# Mutating a minibinder against a fungal carbonic anhydrase

The target is a carbonic anhydrase from Agaricales.

Target sequence: MSTALVSGASTYETSPPIPSQELLDRNAKSAESHKIRVGLHDNWEKFPRNAIITCMDSRVHPHKQLGLADHDTTIIRNASGRVTELIDTILTSQYKGTRHFMLIKHTDCGGFYTTGPKFKEHFKAHAKNPDALDSLPAYSASDKRGFGDATIEQVVLSDVEYLRNSPLIFEETTISGWVFDDNTGKIRQVA

Starting binder sequence: GEFLRDYAESRAEDVVDNFREFGLSLDDLDDFVERYLSSVAGVLGDEFVDRFREVYAEEREEFRR

This is the structural model for those sequences.
Amino acid sequence: MSTALVSGASTYETSPPIPSQELLDRNAKSAESHKIRVGLHDNWEKFPRNAIITCMDSRVHPHKQLGLADHDTTIIRNASGRVTELIDTILTSQYKGTRHFMLIKHTDCGGFYTTGPKFKEHFKAHAKNPDALDSLPAYSASDKRGFGDATIEQVVLSDVEYLRNSPLIFEETTISGWVFDDNTGKIRQVA
Amino acid sequence: GEFLRDYAESRAEDVVDNFREFGLSLDDLDDFVERYLSSVAGVLGDEFVDRFREVYAEEREEFRR
């Protein structure tokens, strides 16, 4: 039997390589209708006053899901929308003129499924150096990477109040907290 | 797992590490902790606040160094 491993669905071809030619072809097609946007470096007064901070989850598409127009907001994304890892970007945003941050977390966020031990266990299983994280404070054995037993509303409020009370956030900057429901596509304000 | 205790531990460690990273003073950190806990106590509850303070007290000693 010469085809043993392959039954037509279990090969490399069931998971295309990244970056694929298909992704490049989709960009070429999208570019056919691209409209040039004016750079804001000469028009700082037009830089968005509002910024969204949200999760990197591929199901979250702020422009599409919130119906955003050009220049309504900037979009800042990381794991879980966790603000303590975004302070440098937030400082830059305030410098450019942003004065409101919408913190949006989504209901099916990976933070509800991740714990520090699970994160570290996975790293050790795949890393070239399984012990590389042991010397990093953020990843020590006592580090809790996830949200624990907190509700989505509690997690949102926690980050909102972190920024509201931070000495690095300007007095005139305001913060709001939102939940994006992965099942309905709607946002609701919780802080 | 304890309700909110793991989250409180993580958040306390985050706060101290973040303030250290940006070179903020211990006075700034202490002021922040009091305002932050006051702001979230009604929603996150006493279990969160108490555990946060326990971990913060331990982490605070390393901050002084």
């Amino acid at each position: 039997m010469s085809t043993a491993l392959v039954s037509g669905a279990s090969t490399y071809e069931t998971s295309p390589p990244i970056p694929s030619q298909e992704l490049l072809d989709r960009n070429a097609k999208s570019a056919e209708s691209h409209k040039i946007r004016v750079g804001l470096h000469d028009n700082w007064e037009k830089f968005p006053r509002n910024a969204i901070i949200t999760c990197m989850d591929s199901r979250v598409h702020p422009h599409k899901q919130l119906g955003l127009a050009d220049h309504d907001t900037t979009i800042i994304r990381n794991a879980s929308g966790r603000v303590t890892e975004l302070i440098d970007t937030i400082l830059t945003s305030q410098y450019k003129g942003t004065r409101h941050f919408m913190l949006i977390k989504h209901t099916d966020c990976g933070g509800f499924y991740t714990t520090g031990p699970k994160f570290k266990e996975h790293f050790k299983a795949h890393a070239k150096n399984p012990d590389a994280l042991d010397s990093l404070p953020a990843y020590s054995a006592s580090d809790k990477r996830g949200f624990g037993d907190a509700t989505i509303e509690q997690v949102v409020l926690s980050d909102v109040e972190y920024l509201r009370n931070s000495p690095l956030i300007f007095e005139e900057t305001t913060i709001s907290g939102w939940v994006f429901d992965d099942n309905t596509g709607k946002i609701r304000q919780v802080a | 797992g304890e309700f909110l205790r793991d989250y409180a531990e993580s958040r306390a460690e985050d706060v101290v590490d973040n303030f250290r990273e940006f070179g903020l003073s211990l006075d700034d950190l202490d002021d922040f902790v009091e305002r932050y806990l006051s702001s979230v106590a009604g929603v996150l509850g006493d279990e969160f606040v108490d555990r946060f303070r326990e971990v913060y007290a331990e982490e605070r000693e390393e901050f002084r160094r």

All structures and binding outcomes here are computed predictions, with no experimental measurement behind them.

## 1. Phe32 to Thr

Phe32, in the binder's second helix, rests against target Tyr162, Asn165 and Ser166. Engineered into the starting sequence, the Thr mutation is predicted to loosen binding greatly. The variant cannot be placed reliably on the target, so its contacts are unknown, but threonine is probably too small to cover this patch. The starting design remains the parent sequence.

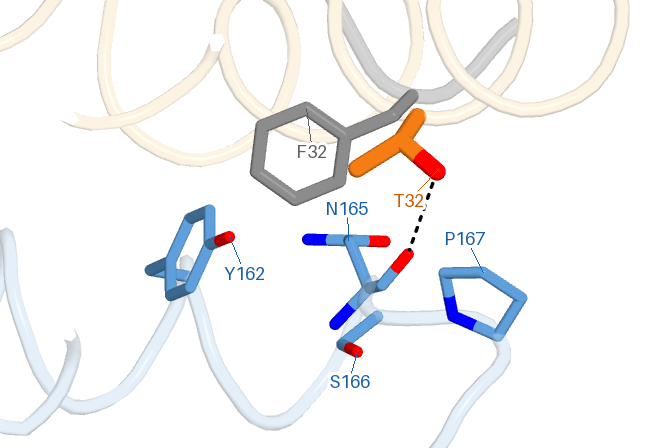
Phe32 to Thr, with the old side chain gray, the new one orange, and target Tyr162, Asn165, Ser166 and Pro167 blue. Dashes in these pictures mark polar contacts in a single prediction; only those that persist from model to model count as bonds in the text.

## 2. Glu21 to His

Binder Glu21, in the first helix, makes no lasting target contact. The His variant, set against the parent sequence, is a stronger predicted binder and is carried forward. His21 only grazes target Asp88, and binder Glu9 leaves target Lys144. The benefit may come from removing a negative charge near the aspartate.

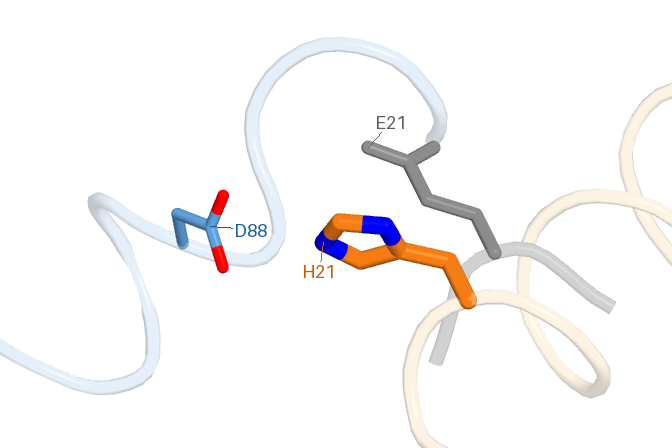
Glu21 to His, beside target Asp88.

## 3. Ser10 to Arg, Asp14 to Asn, Ser39 to Phe

In the first helix, Ser10 hydrogen-bonds to target Arg82 and the Asp143 backbone, while Asp14 forms a salt bridge with target Arg82 and a hydrogen bond with Thr84. Second-helix Ser39 hydrogen-bonds to target Glu161 and Asn165. The predicted consequence of the three mutations is sharply weakened binding, and they are dropped.

Those polar bonds vanish: Arg10 lies against target Arg145, Asn14 hardly reaches its old partners, and Phe39 offers only packing. Losing the salt bridge while adding positive charge near target Arg82 is plausibly costly, though no mutation is tested alone.

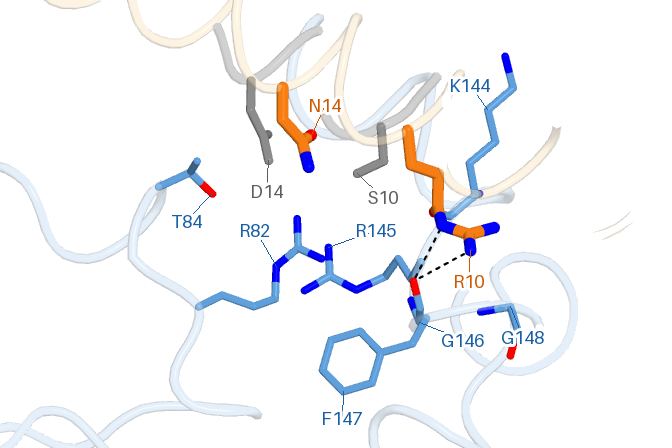
Ser10 to Arg and Asp14 to Asn, with target Arg82, Thr84 and Lys144 through Gly148.

## 4. Tyr7 to Leu, Val40 to Tyr

First-helix Tyr7 lies against target Phe147 and hydrogen-bonds to Ser158; second-helix Val40 touches target Glu161. In the prediction, this pair seems to hurt binding badly, so the parent sequence stands.

Leu7 merely brushes target Ala150. Tyr40 bonds to the backbone of target Leu157 and Ser158, but binder Val43 loses target Gln154. A gap at position 7, crowding at position 40, or both could be responsible.

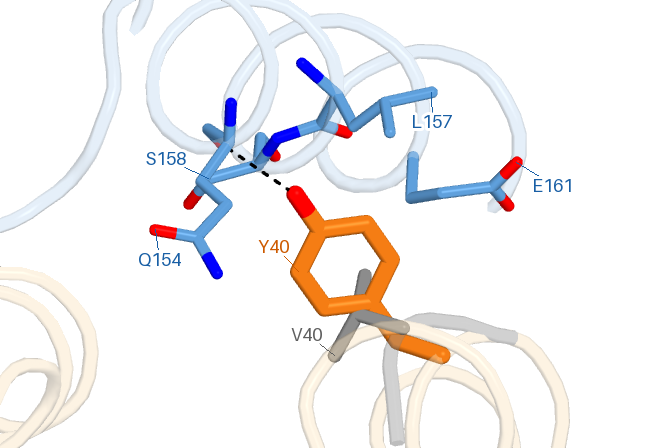
Val40 to Tyr, with target Gln154, Leu157, Ser158 and Glu161.

## 5. Phe3 to Thr, Val15 to Met

Phe3, in the binder's opening loop, touches target Gly148 and Asp149, and first-helix Val15 meets target Tyr162. When both mutations enter the parent sequence, predicted binding improves, and both are kept.

Thr3 still touches target Asp149, and Met15 target Tyr162. Binder Asn18, Phe19 and Leu24 gain packing against target Thr84, Tyr162 and Pro167 respectively, although binder Tyr7 loses its hydrogen bond. The binder may settle into a better fit, for which neither mutation can take sole credit.

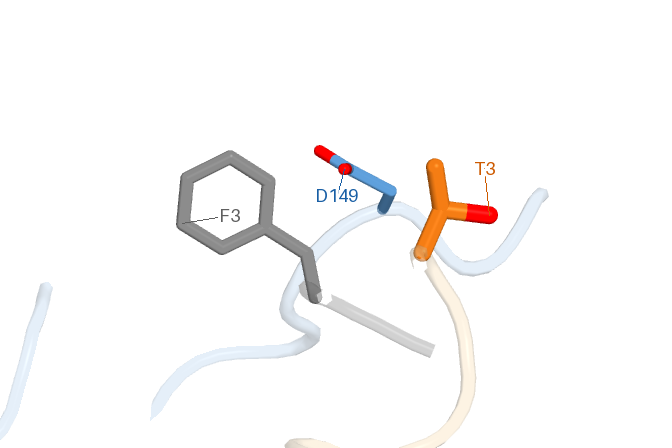
Phe3 to Thr near target Asp149, with the old binder overlaid on the new pose.

## 6. Ser10 to Trp, Arg11 to Asn, Val40 to Asn

Binder Ser10 now bonds to the backbone of target Lys144. Its neighbour Arg11 bonds to target Ser158 and pairs with Asp159, but sits near the target's positive Arg82. Binder Val40 touches target Leu157 and Glu161. The triple variant is a comparable predicted hit to the parent sequence and is not adopted.

Trp10 spreads over target Arg82 and Lys144 through Phe147, Asn11 bonds to target Arg82 and Ser158, and Asn40 keeps valine's contacts. The new contacts may offset the lost salt bridge.

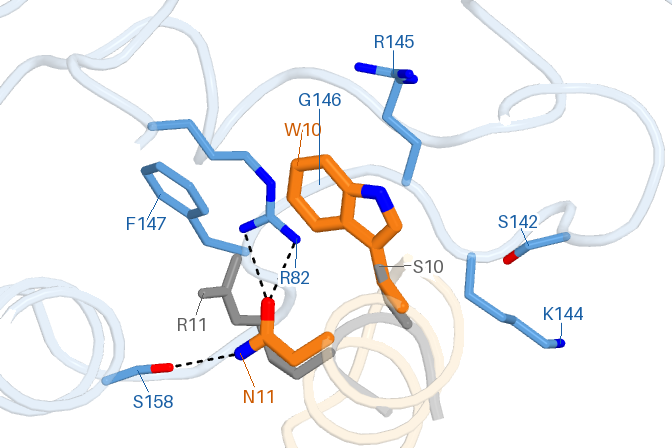
Ser10 to Trp and Arg11 to Asn, with target Arg82, Lys144 through Phe147, and Ser158.

## 7. Arg11 to Lys, Arg35 to Gln

Binder Arg11 engages target Ser158 and Asp159, while second-helix Arg35 leans on target Asn165 and bonds to its backbone. Built into the parent sequence, these mutations loosen modelled binding greatly and are discarded.

Lys11 keeps arginine's hydrogen bond and salt bridge, whereas Gln35 retains only packing. The packing that binder Asn18, Phe19 and Leu24 gained in variant 5 disappears. This suggests a shifted fit, though the contacts do not readily explain so large a loss.

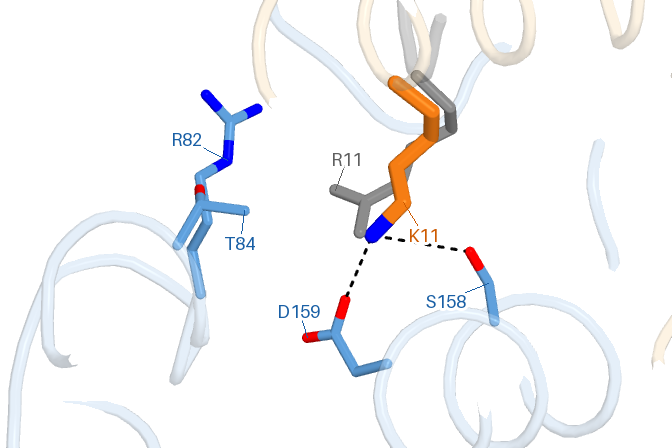
Arg11 to Lys, with target Arg82, Thr84, Ser158 and Asp159.

## 8. Leu4 to Ile, Arg11 to Ile, Phe32 to Trp

First-helix Leu4 touches target Ala150, binder Arg11 pairs with target Asp159 close to Arg82, and binder Phe32 covers target Tyr162 and Asn165. Set against the parent sequence, this variant is a stronger computed binder and replaces it.

Ile4 adds a backbone hydrogen bond to target Asp149, and binder Glu2 gains contacts nearby. Ile11 gives up the salt bridge and meets target Tyr162. Trp32 bonds to that tyrosine's backbone and extends over target Ser166 and Pro167. Broader aromatic coverage, relief of charge repulsion and a better anchored N-terminus may all contribute.

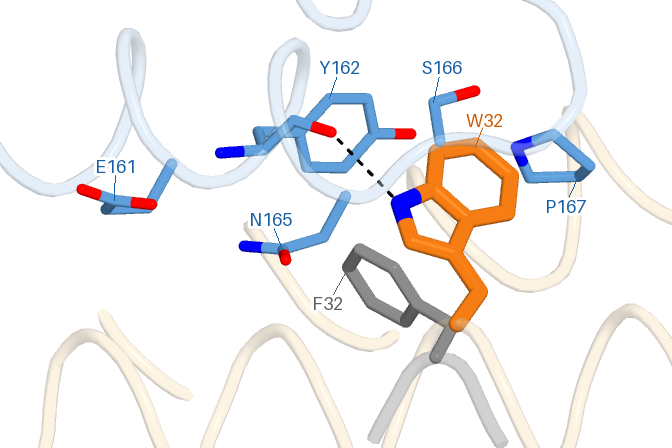
Phe32 to Trp, with target Glu161, Tyr162 and Asn165 through Pro167.

## 9. Glu2 to Ala

Glu2, in the binder's opening loop, touches target Thr115 and bonds to the backbones of Gly116 and Asp149. The expected consequence of alanine is preserved binding, and the parent sequence stays. Ala2 only skims the surface, suggesting that glutamate's contacts contribute little.

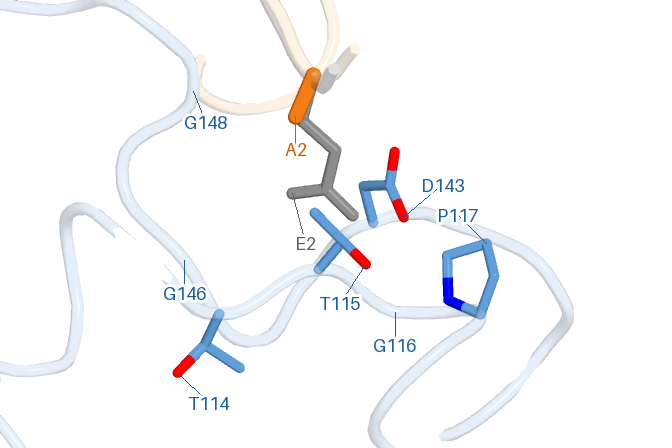
Glu2 to Ala, with target Thr114 through Pro117, Asp143 and Gly148.

## 10. Asp6 to Gly, Phe22 to Met

In the first helix, Asp6 has no stable target partner, while Phe22 nestles among target Ile87, Asp88, Leu91 and Leu168. The pair seems to hurt predicted binding and is left behind.

Gly6 scarcely reaches target Asp143, and Met22 retains only target Leu168. Binder His21 also loses a hydrogen bond it now makes to target Asp88. Methionine probably fills this largely hydrophobic patch less well, and glycine may also destabilize the helix.

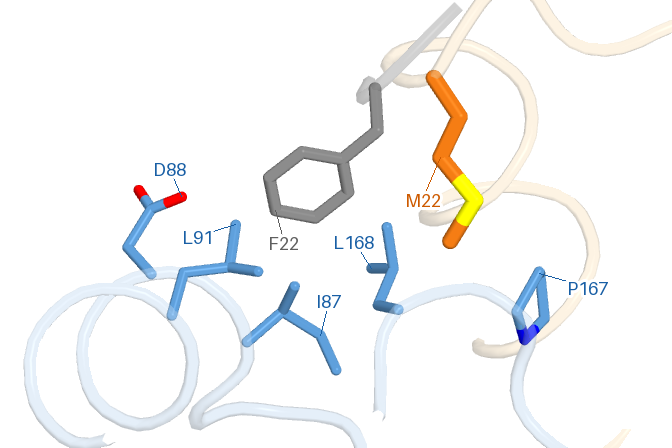
Phe22 to Met, with target Ile87, Asp88, Leu91, Pro167 and Leu168.

## 11. Glu9 to Arg

First-helix Glu9 has no persistent target contact at this stage. When arginine is introduced, modelled binding holds steady, and the parent sequence is retained. Arg9 bonds to the backbone of target Ala141, while binder Glu2 approaches the like-charged target Asp143. These effects may cancel, or both may be minor.

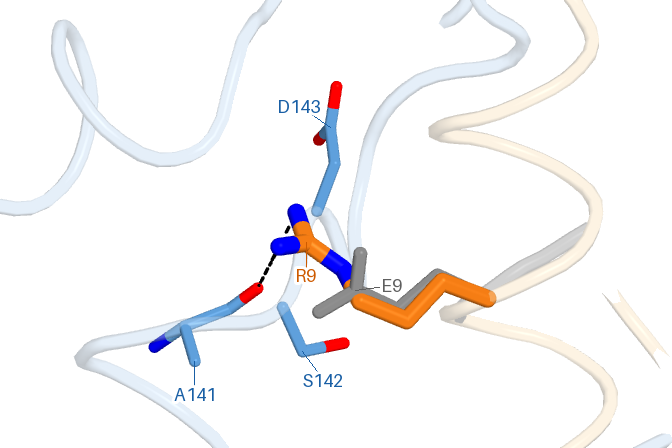
Glu9 to Arg, with target Ala141, Ser142 and Asp143.

## 12. Asn18 to Val

First-helix Asn18 hydrogen-bonds to target Tyr162 and the Thr84 backbone. The Val variant is a weaker predicted hit than the parent sequence and is set aside. Val18 touches target Ile87, but its side chain cannot form hydrogen bonds, and binder Ile11 and His21 lose contacts too. A polar bridge between two target segments appears more valuable here than added hydrophobic packing.

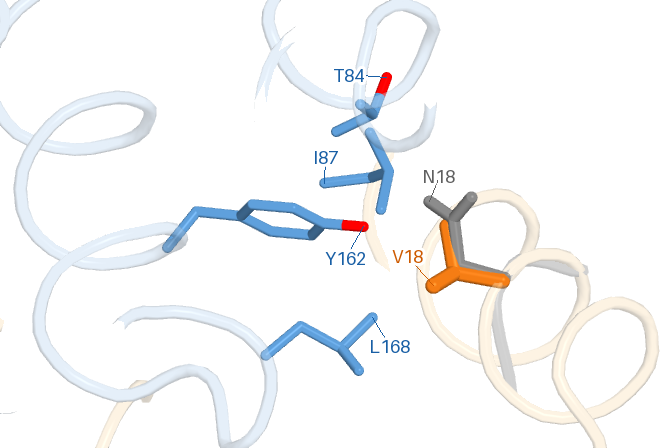
Asn18 to Val, with target Thr84, Ile87, Tyr162 and Leu168.

## 13. Phe22 to Met, Val40 to Arg, Leu44 to Lys

Binder Phe22 occupies the patch around target Ile87. On the second helix, Val40 touches target Leu157 and Glu161, and Leu44 touches target Gln154 and Ser158. Engineered into the parent sequence, the mutations are predicted to loosen binding severely, and none is kept.

Met22 holds only target Ile87, while Arg40 and Lys44 make glancing contact, neither forming a salt bridge with target Glu161. Poorer packing on both helices likely explains the decline.

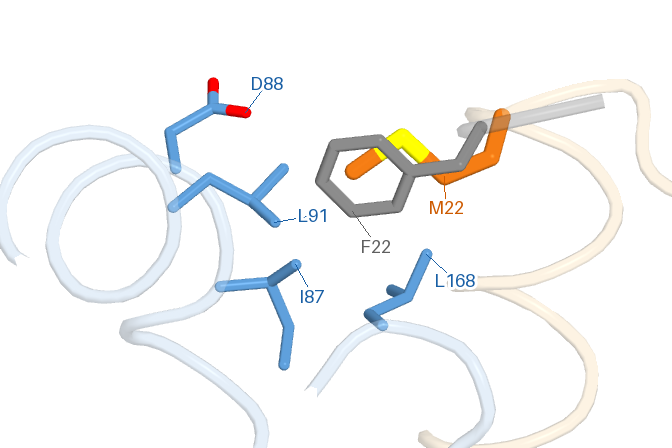
Phe22 to Met, with target Ile87, Asp88, Leu91 and Leu168.

## 14. Glu2 to Ser

Binder Glu2 contacts target Thr115, Gly116 and Asp149. The Ser variant is predicted to be an equivalent binder to the parent sequence, which stays. Ser2 touches target Thr115 and bonds to Asp143, apparently exchanging one dispensable set of contacts for another.

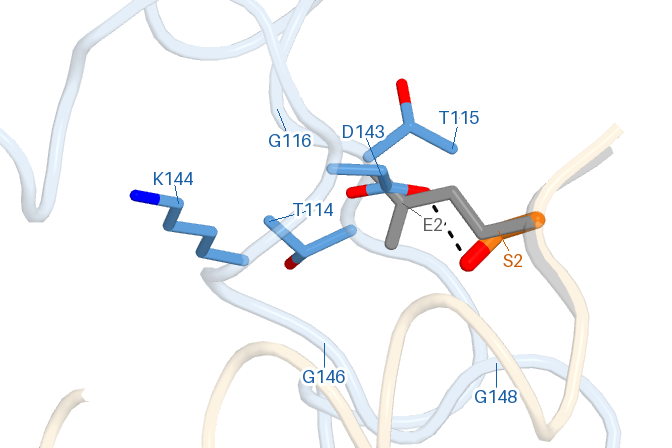
Glu2 to Ser, with target Thr114 through Gly116, Asp143 and Lys144.

## 15. Glu2 to Asp

This mutation shortens the binder side chain that reaches the backbone of target Gly116. The computed consequence is preserved binding, and Glu2 stays. Asp2 loses that bond and lies near the like-charged target Asp143, but keeps target Thr115 and Asp149 as partners. This loop position appears tolerant.

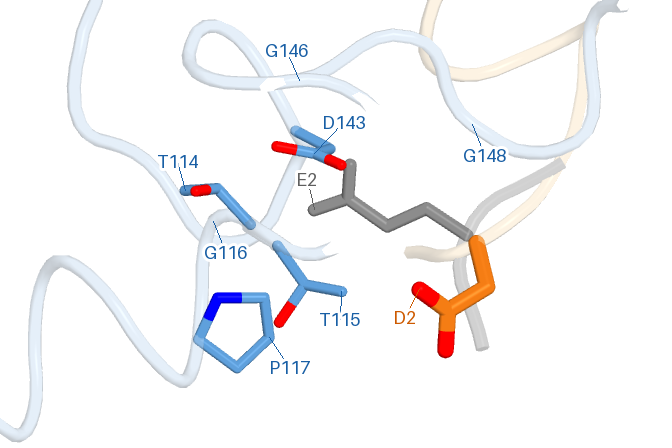
Glu2 to Asp, with target Thr114 through Pro117, Asp143 and Gly148.

## What this target wants from a binder

The best design is variant 8, predicted to bind far better than the start. It carries Phe3 to Thr, Leu4 to Ile, Arg11 to Ile, Val15 to Met, Glu21 to His and Phe32 to Trp.

Final sequence: GETIRDYAESIAEDMVDNFRHFGLSLDDLDDWVERYLSSVAGVLGDEFVDRFREVYAEEREEFRR

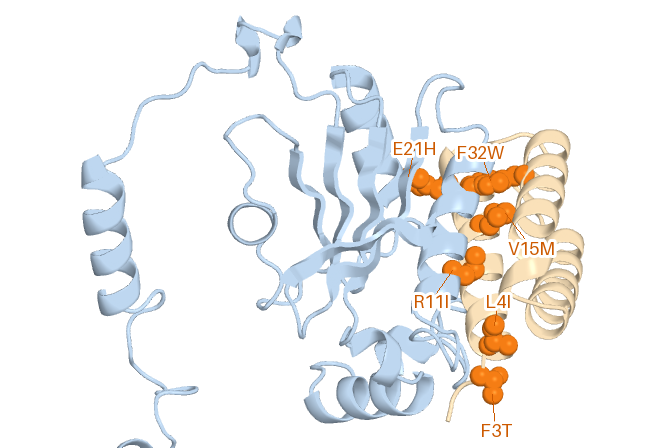
The final complex, with the target pale blue, the binder pale orange and the mutated side chains as orange spheres.

The predictions favor a hydrophobic cluster around target Tyr162, formed by binder Ile11, Met15 and a large aromatic at position 32. They also favor a hydrogen-bonding Asn at binder position 18, and His over Glu at 21, facing target Asp88. Single mutations support the preferences at 18, 21 and 32, although Trp32 itself appears only in combination.

Combined variants suggest keeping the binder's aromatic Tyr7 and Phe22, acidic Asp14 opposite target Arg82, and Arg35 and small polar Ser39 beside target Asn165. They also point to a compact residue at binder position 40 and Leu at 44. Positions 2 and 9 tolerate the replacements tried.

The predictions disfavor Thr at binder position 32 and Val at 18 and, less certainly, Met at 22 and bulky or positive replacements at 40 and 44. An extra hydrogen bond at the edge of the interface brings no predicted gain by itself.